The target is the probable mitochondrial tetraacyldisaccharide 4'-kinase (LPXK) of Arabidopsis thaliana.

Target sequence: IASSLYGVALQIRRSLYRYSLLQKHRLPVPVISVGNLSWGGNGKTPMVEYISQFLVDSGLTPLILTRGYAGGDEVKMLERHLRGGPVKIGVGANRAATAALFLDKYGCVDSSSLRSFFDLHERAQVWTISEKIGCIILDDGMQHWSLSRDLEIVMLNGLNPWGNGHLMPHGPLREPLLALERADVAVVHHVDLITKQSLRDIENMIQGFKKSIPIFYSKMVPKYLFDVKNARSHVALEALRCASVLCVSAIGSADAFVKSIEMTGAHYVDRLDFSDHHLFEAEDVETMSRRAKGLEHKSNCKPIIVVTEKDYDRDPEILKCLDSYTVLVLCSELQITPILETDVDSFNYTLMKALAAKFYVSS

Starting nanobody, numbered sequentially along the chain: QVQLVESGGGVVQPGRSLRLSCAASGFTFSYYAMGWYRQAPGKQRELVASISSGGSTINYADSVKGRFTISRDNSKNTMYLQMNSLKPEDTAVYYCARVEVYETSGYYEVFDYWGQGTQVTVSS

Here is the predicted structure of the unmutated complex.
């Protein structure tokens, strides 16, 4: 009953915008929305970071707009990753108001400069980065209809793209699958963890709602680790080879995390899984220590405890209480994976083409 | 309706301590970053300290670093400012504020609701 009421509310909102009874705000810079149809494990935040870094490397200063859900652990991760660069991250519930305030404070790149940027960039010309905001990225933006966007990217969890097929609260869907009609690009995440048949089934389902939609693929690639006692440290993945490792996580994708550690060549891998979003407490630290002692006896070597970035950013200090063991944080990056002839250059080109189109449409 | 009520102000001698409290109601406190501002007579209102919704990100004005400590108790919907080693320059009305918009760097914050303030006076 609650899911049916939610579905009716969504339909009413959709009709109000379709018939222009509610107005969308237009912003003076290109707007990219990165969103999902269901909760959990979709790669949304890593994609926001990927796009941000691509824009910086191309000479534009992006502004990321986010709400800061669940105590802000994903906002903290983005900030930690993007610190020291030009990216602005604005947190607020009203995305239009947040955008206006940041554009007033930092300025925006004018239309003629953006037009020149896209002309020069398509010709492989060097562009000098502007300190003014040149693009806005809406983190979790698909359900935020009050802002006009120039590109709608929808992330799908390859491991569980549809959930049970039902809207919240009965299932994990935030909108009916028909909402894929609003997407300009679909990205299937975790493609390295699913079969080719599952991928084809997902593609067929997406194309059933929007036949010509470009579909790209992504995965998380481990890059390095750092010690919880020194967040500036850099430990190569090879440090886990032939080691005894205790994987500790409170995330929705614990299996993917453990598999990533197994692929490093660790000799013994044990796991201690907590519920998604669990905040570690002193009792949990004791449990981790007891589990590590057990693994130490079994393997005859002192284990390394490995956690995810989300678990670290949730409470960096609690993990430092594990004085007797090395505790490392696994750092991964999103990678666009070339499958079925789609590659990184094609995705990046699609981004740039969509942003450029904002400036070549008269009226 | 959003309400922010400050308490704990008073008159103290230099070198002493005070603890300010801000009781919040009318909204989900744990979803919002919060801050303390102060305004001395004849001066502009200035940020003293701010704290993220989960309490893990904290910023202080340079003039109070090492002396003041901001904290929050989300179970009691209350924010605190522990002010140690008080100086006459700390004399001001102290305001509790809710953050509407912030930049993660801590260099830009916009506040949408303010308390009525509590007076802190440091004099011999």
């Amino acid at each position: 009953i609650a899911s049916s009421l939610y579905g009716v509310a969504l339909q009413i909102r959709r009709s109000l915008y379709r018939y222009s009874l509610l107005q969308k705000h237009r912003l003076p810079v290109p707007v990219i929305s990165v969103g999902n149809l269901s909760w959990g494990g979709n790669g949304k935040t890593p994609m926001v970071e990927y796009i941000s870094q691509f824009l910086v490397d191309s000479g534009l200063t992006p502004l990321i707009l986010t709400r800061g859900y669940a105590g802000g652990d994903e906002v903290k991760m983005l900030e930690r990753h993007l610190r020291g660069g030009p990216v602005k991250i604005g947190v607020g519930a009203n995305r239009a108001a947040t955008a206006a305030l940041f554009l007033d404070k930092y300025g925006c790149v004018d239309s003629s400069s953006l037009r020149s940027f896209f002309d020069l960039h398509e010709r492989a010309q060097v562009w000098t980065i502007s300190e003014k905001i040149g693009c806005i990225i809406l983190d979790d933006g698909m359900q935020h209809w009050s802002l006009s966007r120039d590109l709608e990217i929808v992330m799908l969890n390859g491991l569980n793209p549809w959930g049970n097929g039902h809207l919240m609260p009965h299932g994990p869907l935030r909108e009916p699958l028909l909402a894929l009609e609003r997407a300009d690009v679909a990205v299937v995440h975790h493609v390295d963890l699913i079969t080719k048949q599952s991928l084809r089934d997902i593609e067929n389902m997406i194309q059933g709602f929007k036949k010509s939609i470009p579909i790209f693929y992504s995965k998380m690639v481990p890059k390095y680790l750092f010690d919880v006692k020194n967040a500036r440290s850099h430990v190569a993945l090879e440090a886990l080879r032939c080691a005894s490792v205790l994987c500790v996580s409170a995330i929705g994708s614990a299996d993917a995390f453990v598999k990533s550690i197994e692929m490093t060549g660790a000799h013994y891998v044990d796991r201690l899984d907590f519920s998604d979003h669990h905040l570690f407490e002193a009792e949990d630290v004791e449990t981790m220590s007891r589990r590590a002692k057990g693994l130490e006896h079994k393997s005859n070597c002192k284990p390394i405890i490995v956690v995810t970035e989300k678990d670290y950013d949730r409470d960096p200090e609690i993990l430092k209480c594990l004085d007797s063991y090395t505790v490392l944080v696994l750092c991964s990056e999103l990678q666009i994976t070339p499958i079925l002839e789609t590659d990184v250059d094609s995705f990046n080109y699609t981004l740039m083409k969509a942003l450029a189109a904002k400036f070549y449409v008269s009226s | 309706q959003v309400q922010l009520v400050e308490s704990g102000g008073g008159v103290v001698q230099p070198g002493r301590s005070l603890r300010l409290s801000c009781a919040a109601s009318g909204f989900t406190f744990s979803y919002y970053a919060m801050g303390w501002y102060r305004q001395a007579p004849g001066k502009q209102r200035e940020l003293v300290a701010s704290i993220s919704s989960g309490g893990s990100t904290i910023n202080y004005a340079d003039s109070v670093k090492g002396r003041f400590t901001i904290s929050r108790d989300n179970s009691k919907n209350t924010m605190y400012l522990q002010m140690n080693s008080l100086k006459p320059e700390d004399t001001a009305v102290y305001y509790c504020a809710r953050v509407e918009v912030y930049e993660t760097s801590g260099y830009y914050e916009v506040f949408d609701y303010w308390g009525q303030g509590t007076q802190v006076t440091v004099s011999s």

Every structure and binding outcome here is a computational prediction, and none comes from an experiment.

What happens when the binder takes Tyr31Ser, Glu103Asp and Thr104Ser together? Tyr31, in CDR1, has no stable contact. In CDR3, Glu103 lies against the target's Phe102 and Tyr106 and hydrogen-bonds to the latter, while Thr104 touches target Glu79 and Ile89 and pairs backbones with Ile89.

The variant is predicted to impair binding and is dropped. The model cannot place it reliably. Shortening two interface side chains may cost packing, but no single edit can be blamed.

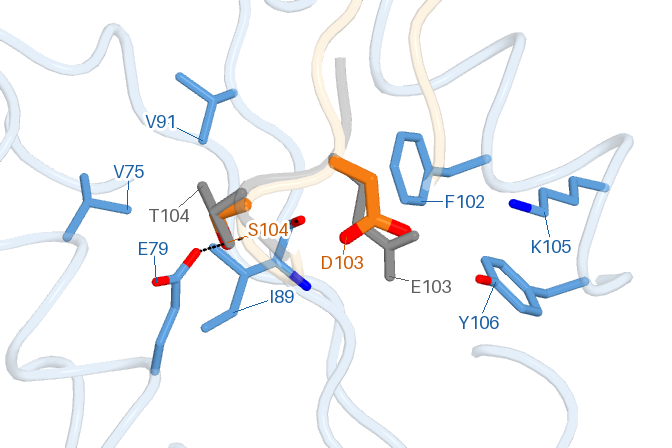
Thr104Ser and Glu103Asp near target Glu79, Ile89, Phe102 and Tyr106, with the parent overlaid on the variant, old side chains in gray, new ones in orange and target residues in blue. Here and below, any dashes link polar atoms that lie close in one sampled model; the text goes by what most predictions agree on, which may be fewer bonds.

How does a more acidic CDR1 fare, with Ser30Asp and Tyr31Asp? Neither original residue keeps in contact with the target.

Predicted binding is essentially unchanged, so the starting design remains the parent. Asp31 forms a salt bridge with target Arg67, while Asp30 finds no partner. An exposed charge pair may only just repay the cost of displacing water.

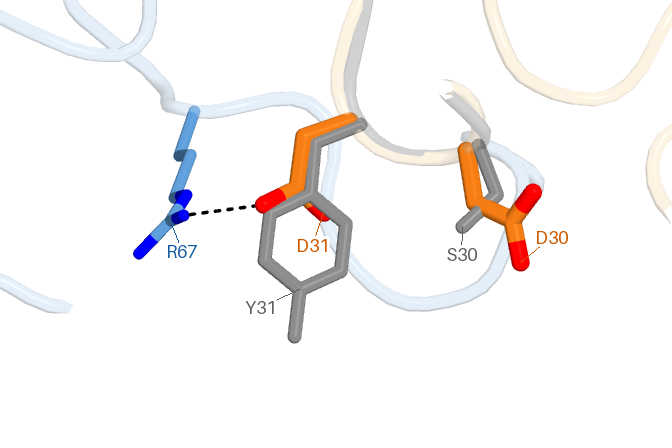
Tyr31Asp and Ser30Asp with target Arg67, the parent superimposed on the variant.

What about Ser53Thr, Glu103Gln and Val110Leu? Ser53, in CDR2, has no lasting contact, Glu103 meets the target's Phe102 and Tyr106, and Val110, in CDR3, rests on target Leu101.

This variant is less likely to bind, by the model, and is set aside. Its position on the target is too uncertain for contacts to explain why. Both variants that alter Glu103 lose ground, which suggests that the glutamate matters, although other edits accompany it each time.

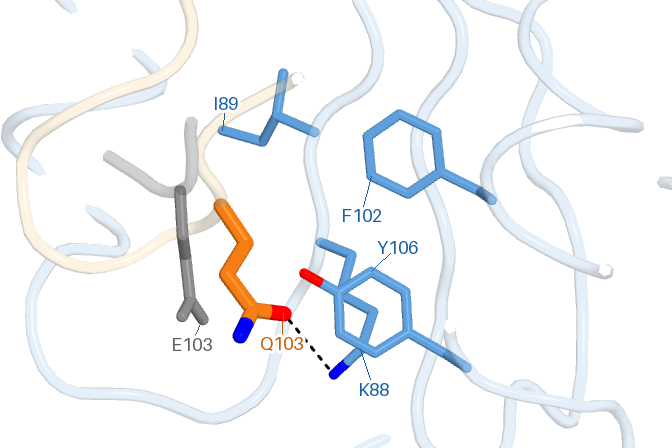
Glu103Gln with target Lys88, Ile89, Phe102 and Tyr106.

What comes of replacing three tyrosines, through Tyr31Ser, Tyr102Trp and Tyr107Ser? Of these, only Tyr102 in CDR3 engages steadily, lying against target Val91 and sharing a backbone hydrogen bond with it.

The edits are predicted to improve binding, and all three pass into the new parent. Ser31 hydrogen-bonds to target Arg67, Trp102 keeps the same hold on Val91, and Ser107 grazes target Lys105 and Tyr106. The new bond or the broader ring could contribute, but their effects are not separated.

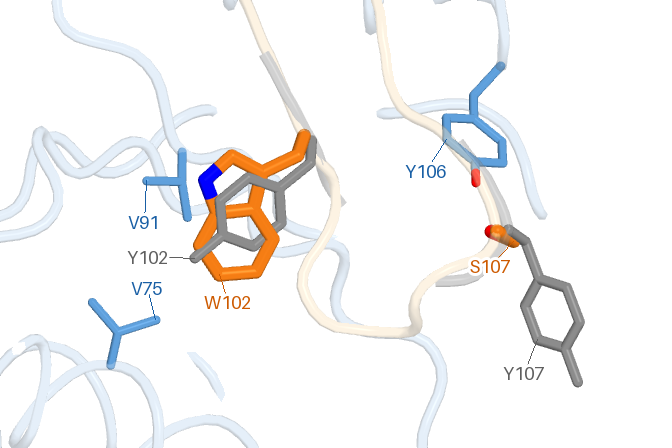
Tyr102Trp and Tyr107Ser with target Val75, Val91 and Tyr106.

How does this parent respond to Trp102Tyr, Glu109Thr and Val110Ile, all in CDR3? Trp102 holds target Val91, Glu109 has no regular partner, and Val110 touches target Leu101.

The computed outcome is about even, and the parent stays. Tyr102 preserves the Val91 contacts, Thr109 remains unengaged, and Ile110 only brushes Leu101. The binder's Ser107 gains a backbone hydrogen bond to target Lys105, so small gains and losses may cancel.

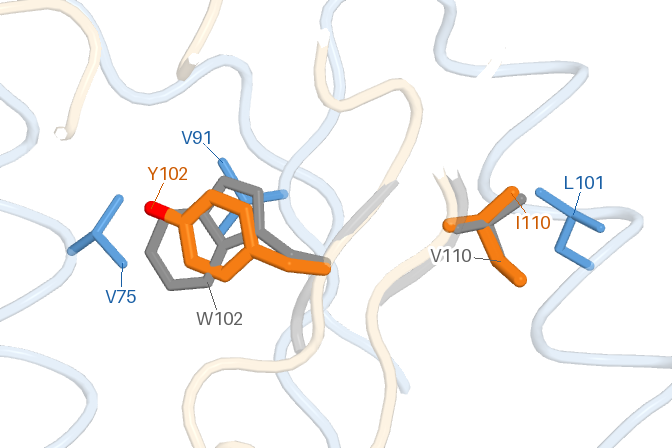
Trp102Tyr and Val110Ile with target Val75, Val91 and Leu101.

What if tyrosines go in through Ser53Tyr, Trp102Tyr and Ser107Tyr? In this parent, Ser53 hydrogen-bonds to the backbone of target Gly68, Trp102 pairs with target Val91, and Ser107 skims target Lys105 and Tyr106.

The combination is computed to be unfavorable and is discarded, with no dependable bound structure. The starting design already accommodates tyrosine at 102 and 107, so suspicion falls on position 53, where a ring may not fit beside the target's loop.

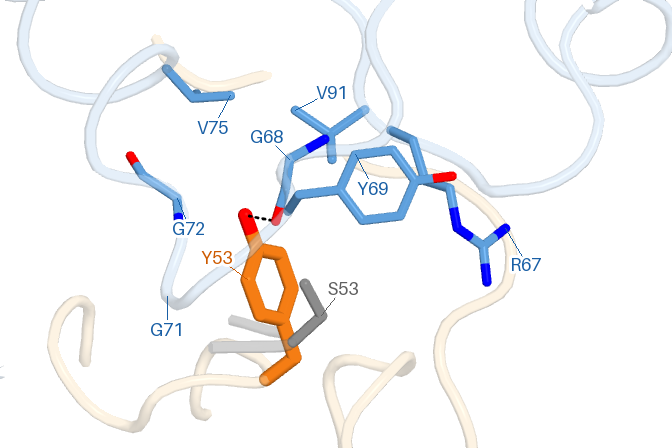
Ser53Tyr beside target Arg67, Gly68, Tyr69, Gly71 and Gly72.

Where do the branched side chains of Ser56Thr, Trp102Val and Ser107Ile lead? Ser56, in CDR2, hydrogen-bonds to the backbone of target Gly71 and, through its own backbone, to target Lys76. Trp102 sits on target Val91, and Ser107 lightly meets target Lys105 and Tyr106.

They are predicted to diminish binding sharply, and none is kept. The model settles on no trustworthy arrangement. Losing the aromatic ring at 102 is a plausible cause, though branching close to the backbone could disturb either loop.

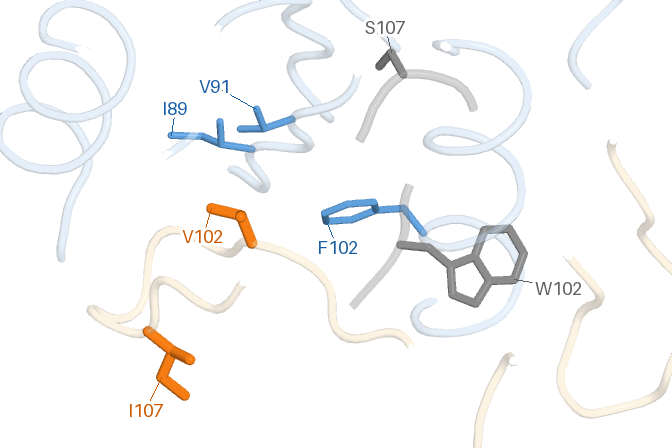
Trp102Val and Ser107Ile with target Ile89, Val91 and Phe102, the parent overlaid on the variant.

What is the effect of Glu100Gln, Trp102Tyr and Ser107Lys in CDR3? Glu100 makes only glancing contact with the target's Val91, Gly92, Ala93, Ala97 and Leu101. Trp102 still holds Val91, and Ser107 sits at the fringe of target Lys105 and Tyr106.

This variant is far superior by the score and becomes the parent. Gln100 settles against Leu101, while Tyr102 and Lys107 make much the same contacts as their predecessors. A reasonable inference is that a neutral amide suits this largely nonpolar patch better than a charged carboxylate, though Glu100Gln is never tested alone.

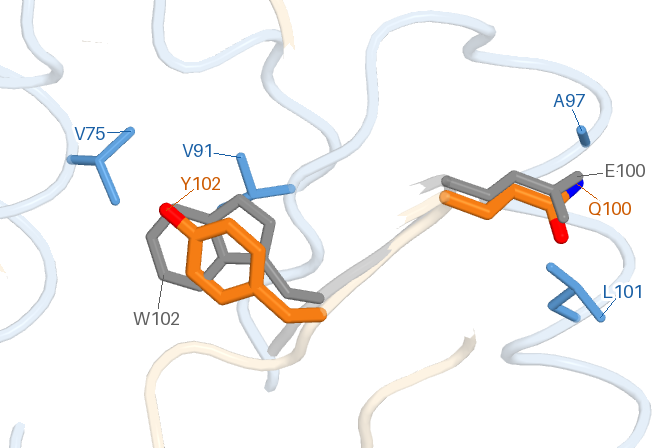
Trp102Tyr and Glu100Gln with target Val75, Val91, Ala97 and Leu101.

How do Ser31Asp, Ala33Tyr and Ser56Asp play out? Ser31 now just reaches target Arg67 and Ala93, its CDR1 neighbor Ala33 has no stable contact, and Ser56 hydrogen-bonds to target Lys76.

By the model, binding is about as likely as before, so the parent is retained. Asp31 lies against target Tyr69, Tyr33 grazes target Gly68, and Asp56 meets Lys76 in a salt bridge. Exchanging one polar interaction with that lysine for another may bring little net gain.

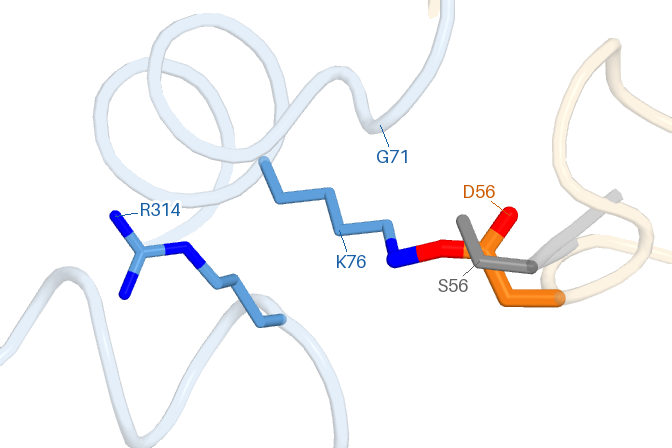
Ser56Asp with target Gly71, Lys76 and Arg314.

And if Ser31Asp and Ser56Asp come with Val99Phe? The serines start from the same contacts, faint ones with target Arg67 and Ala93 for Ser31 and a bond to target Lys76 for Ser56. Val99, in CDR3, does not engage the target.

The result is inferior by the score and is not carried forward. Asp31 bridges to Arg67, while Asp56 touches target Gly71 and makes backbone-mediated hydrogen bonds with Gly72 and Lys76. Elsewhere, binder Ser53 gains a bond to the backbone of target Gly68, but binder Tyr108 loses its bond to that of Leu101. Phe99 has no steady partner, yet its bulk may shift CDR3 from within.

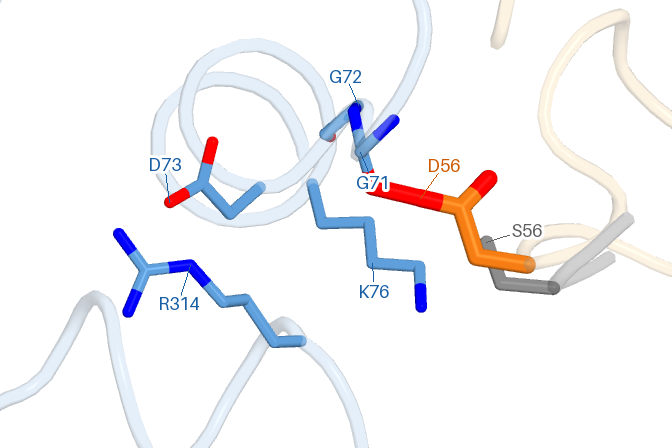
Ser56Asp among target Gly71, Gly72, Asp73, Lys76 and Arg314.

What does a charge reversal, Lys107Glu, do alongside Ser31Asp and Ser56Asp? Lys107 brushes target Lys105 and Tyr106, while Ser31 again borders target Arg67 and Ala93 and Ser56 bonds to Lys76.

The set is computed to be roughly neutral, leaving the parent in place. Asp31 and Asp56 form salt bridges with Arg67 and Lys76 respectively, and Glu107 only skims Tyr106. The aspartates appear tolerated, which strengthens the suspicion against Phe99 in the previous variant.

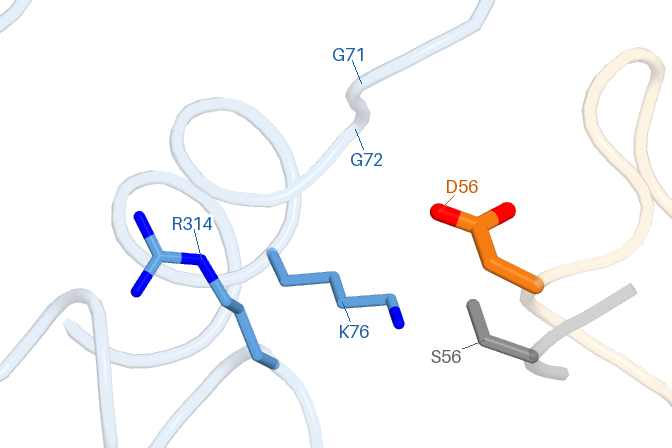
Ser56Asp with target Gly71, Gly72, Lys76 and Arg314.

What does Ser31Asp do by itself? The serine it replaces has only a light touch on target Arg67 and Ala93.

Predicted binding hardly moves, and the parent keeps its serine. The salt bridge to Arg67 forms again, so here an isolated edit adds an attractive-looking contact without a computed benefit. Competition from water is a likely reason.

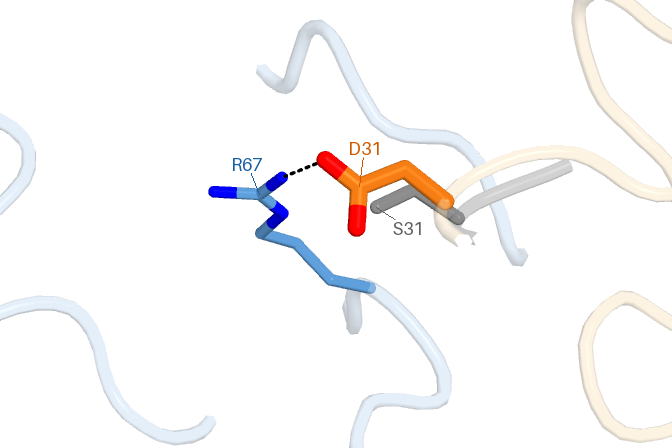
Ser31Asp beside target Arg67.

How do the larger aromatics of Ser50Phe, Thr57Trp and Tyr102Trp fare? In CDR2, Ser50 has no lasting contact and Thr57 scarcely reaches target Lys76. Tyr102 pairs with target Val91.

Together they are predicted to boost binding, giving a new parent. Trp57 spreads across Val75, Lys76 and Glu79 on a target helix, Phe50 stays unengaged, and Trp102 maintains the Val91 contacts. The likeliest contributor is Trp57, whose broad ring can cover valine and the carbon stems of charged side chains, but the three edits are only seen together.

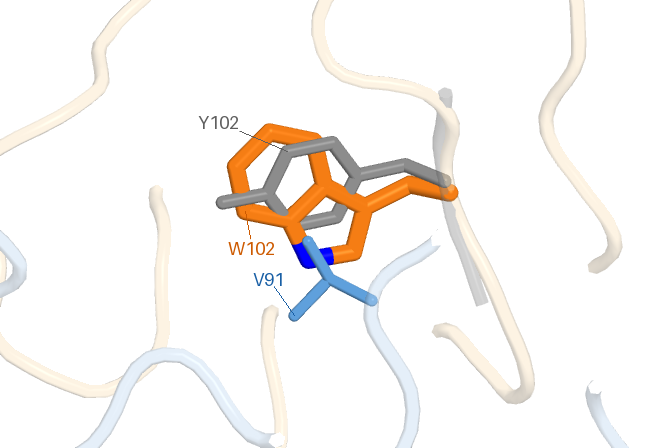
Tyr102Trp beside target Val91.

What follows from the single edit Thr104Asn? Thr104 nestles against target Glu79 and Ile89, with a backbone-to-backbone hydrogen bond to Ile89.

The edit is predicted to impair binding severely, and threonine stays. Asn104 keeps the Ile89 contacts and hydrogen-bonds to Glu79, but other binder residues loosen. Trp57 loses its packing against Glu79, Gln100 loses its own against target Leu101, and Ser56 trades its backbone bond to target Lys76 for simple contact. Threonine's compact, branched shape may help seat the whole interface.

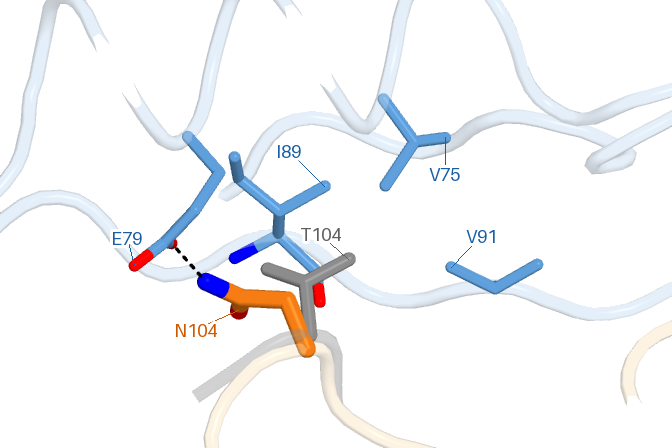
Thr104Asn with target Val75, Glu79, Ile89 and Val91.

The best design overall carries Tyr31Ser, Ser50Phe, Thr57Trp, Glu100Gln, Tyr102Trp and Tyr107Lys. By the model, it is far more likely to bind than the starting nanobody, and its interface is confidently predicted.

Final sequence: QVQLVESGGGVVQPGRSLRLSCAASGFTFSSYAMGWYRQAPGKQRELVAFISSGGSWINYADSVKGRFTISRDNSKNTMYLQMNSLKPEDTAVYYCARVQVWETSGKYEVFDYWGQGTQVTVSS

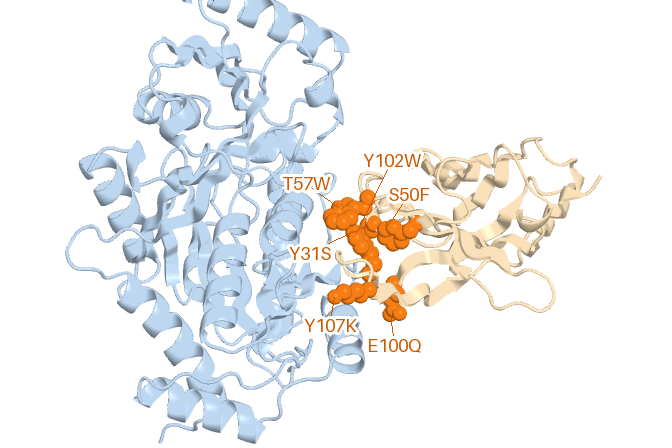
The whole final complex, with the target in pale blue, the binder in pale orange and side chains that differ from the start as orange spheres.

Against this target, the predictions favor a CDR3 that pairs its backbone with the strand bearing Ile89 and Val91, using an aromatic residue at binder position 102 and threonine at 104. Around them, the binder's Val101, Glu103 and Tyr108 cover the target helix running from Thr98 to Tyr106, and neutral Gln100 appears to suit the surface at Leu101. In CDR2, they favor a small polar residue at 56 near target Gly71 and Lys76, and a broad ring at 57 over Val75, Lys76 and Glu79. CDR1 contributes Tyr32 against target Ala93.

The clearest thing to avoid is asparagine at binder position 104. On the weaker evidence of combined edits, the predictions also disfavor replacing Glu103, putting valine at 102, or adding bulky rings at 53 or 99. Salt bridges to the target's Arg67 and Lys76 form readily in the models but bring no clear predicted gain.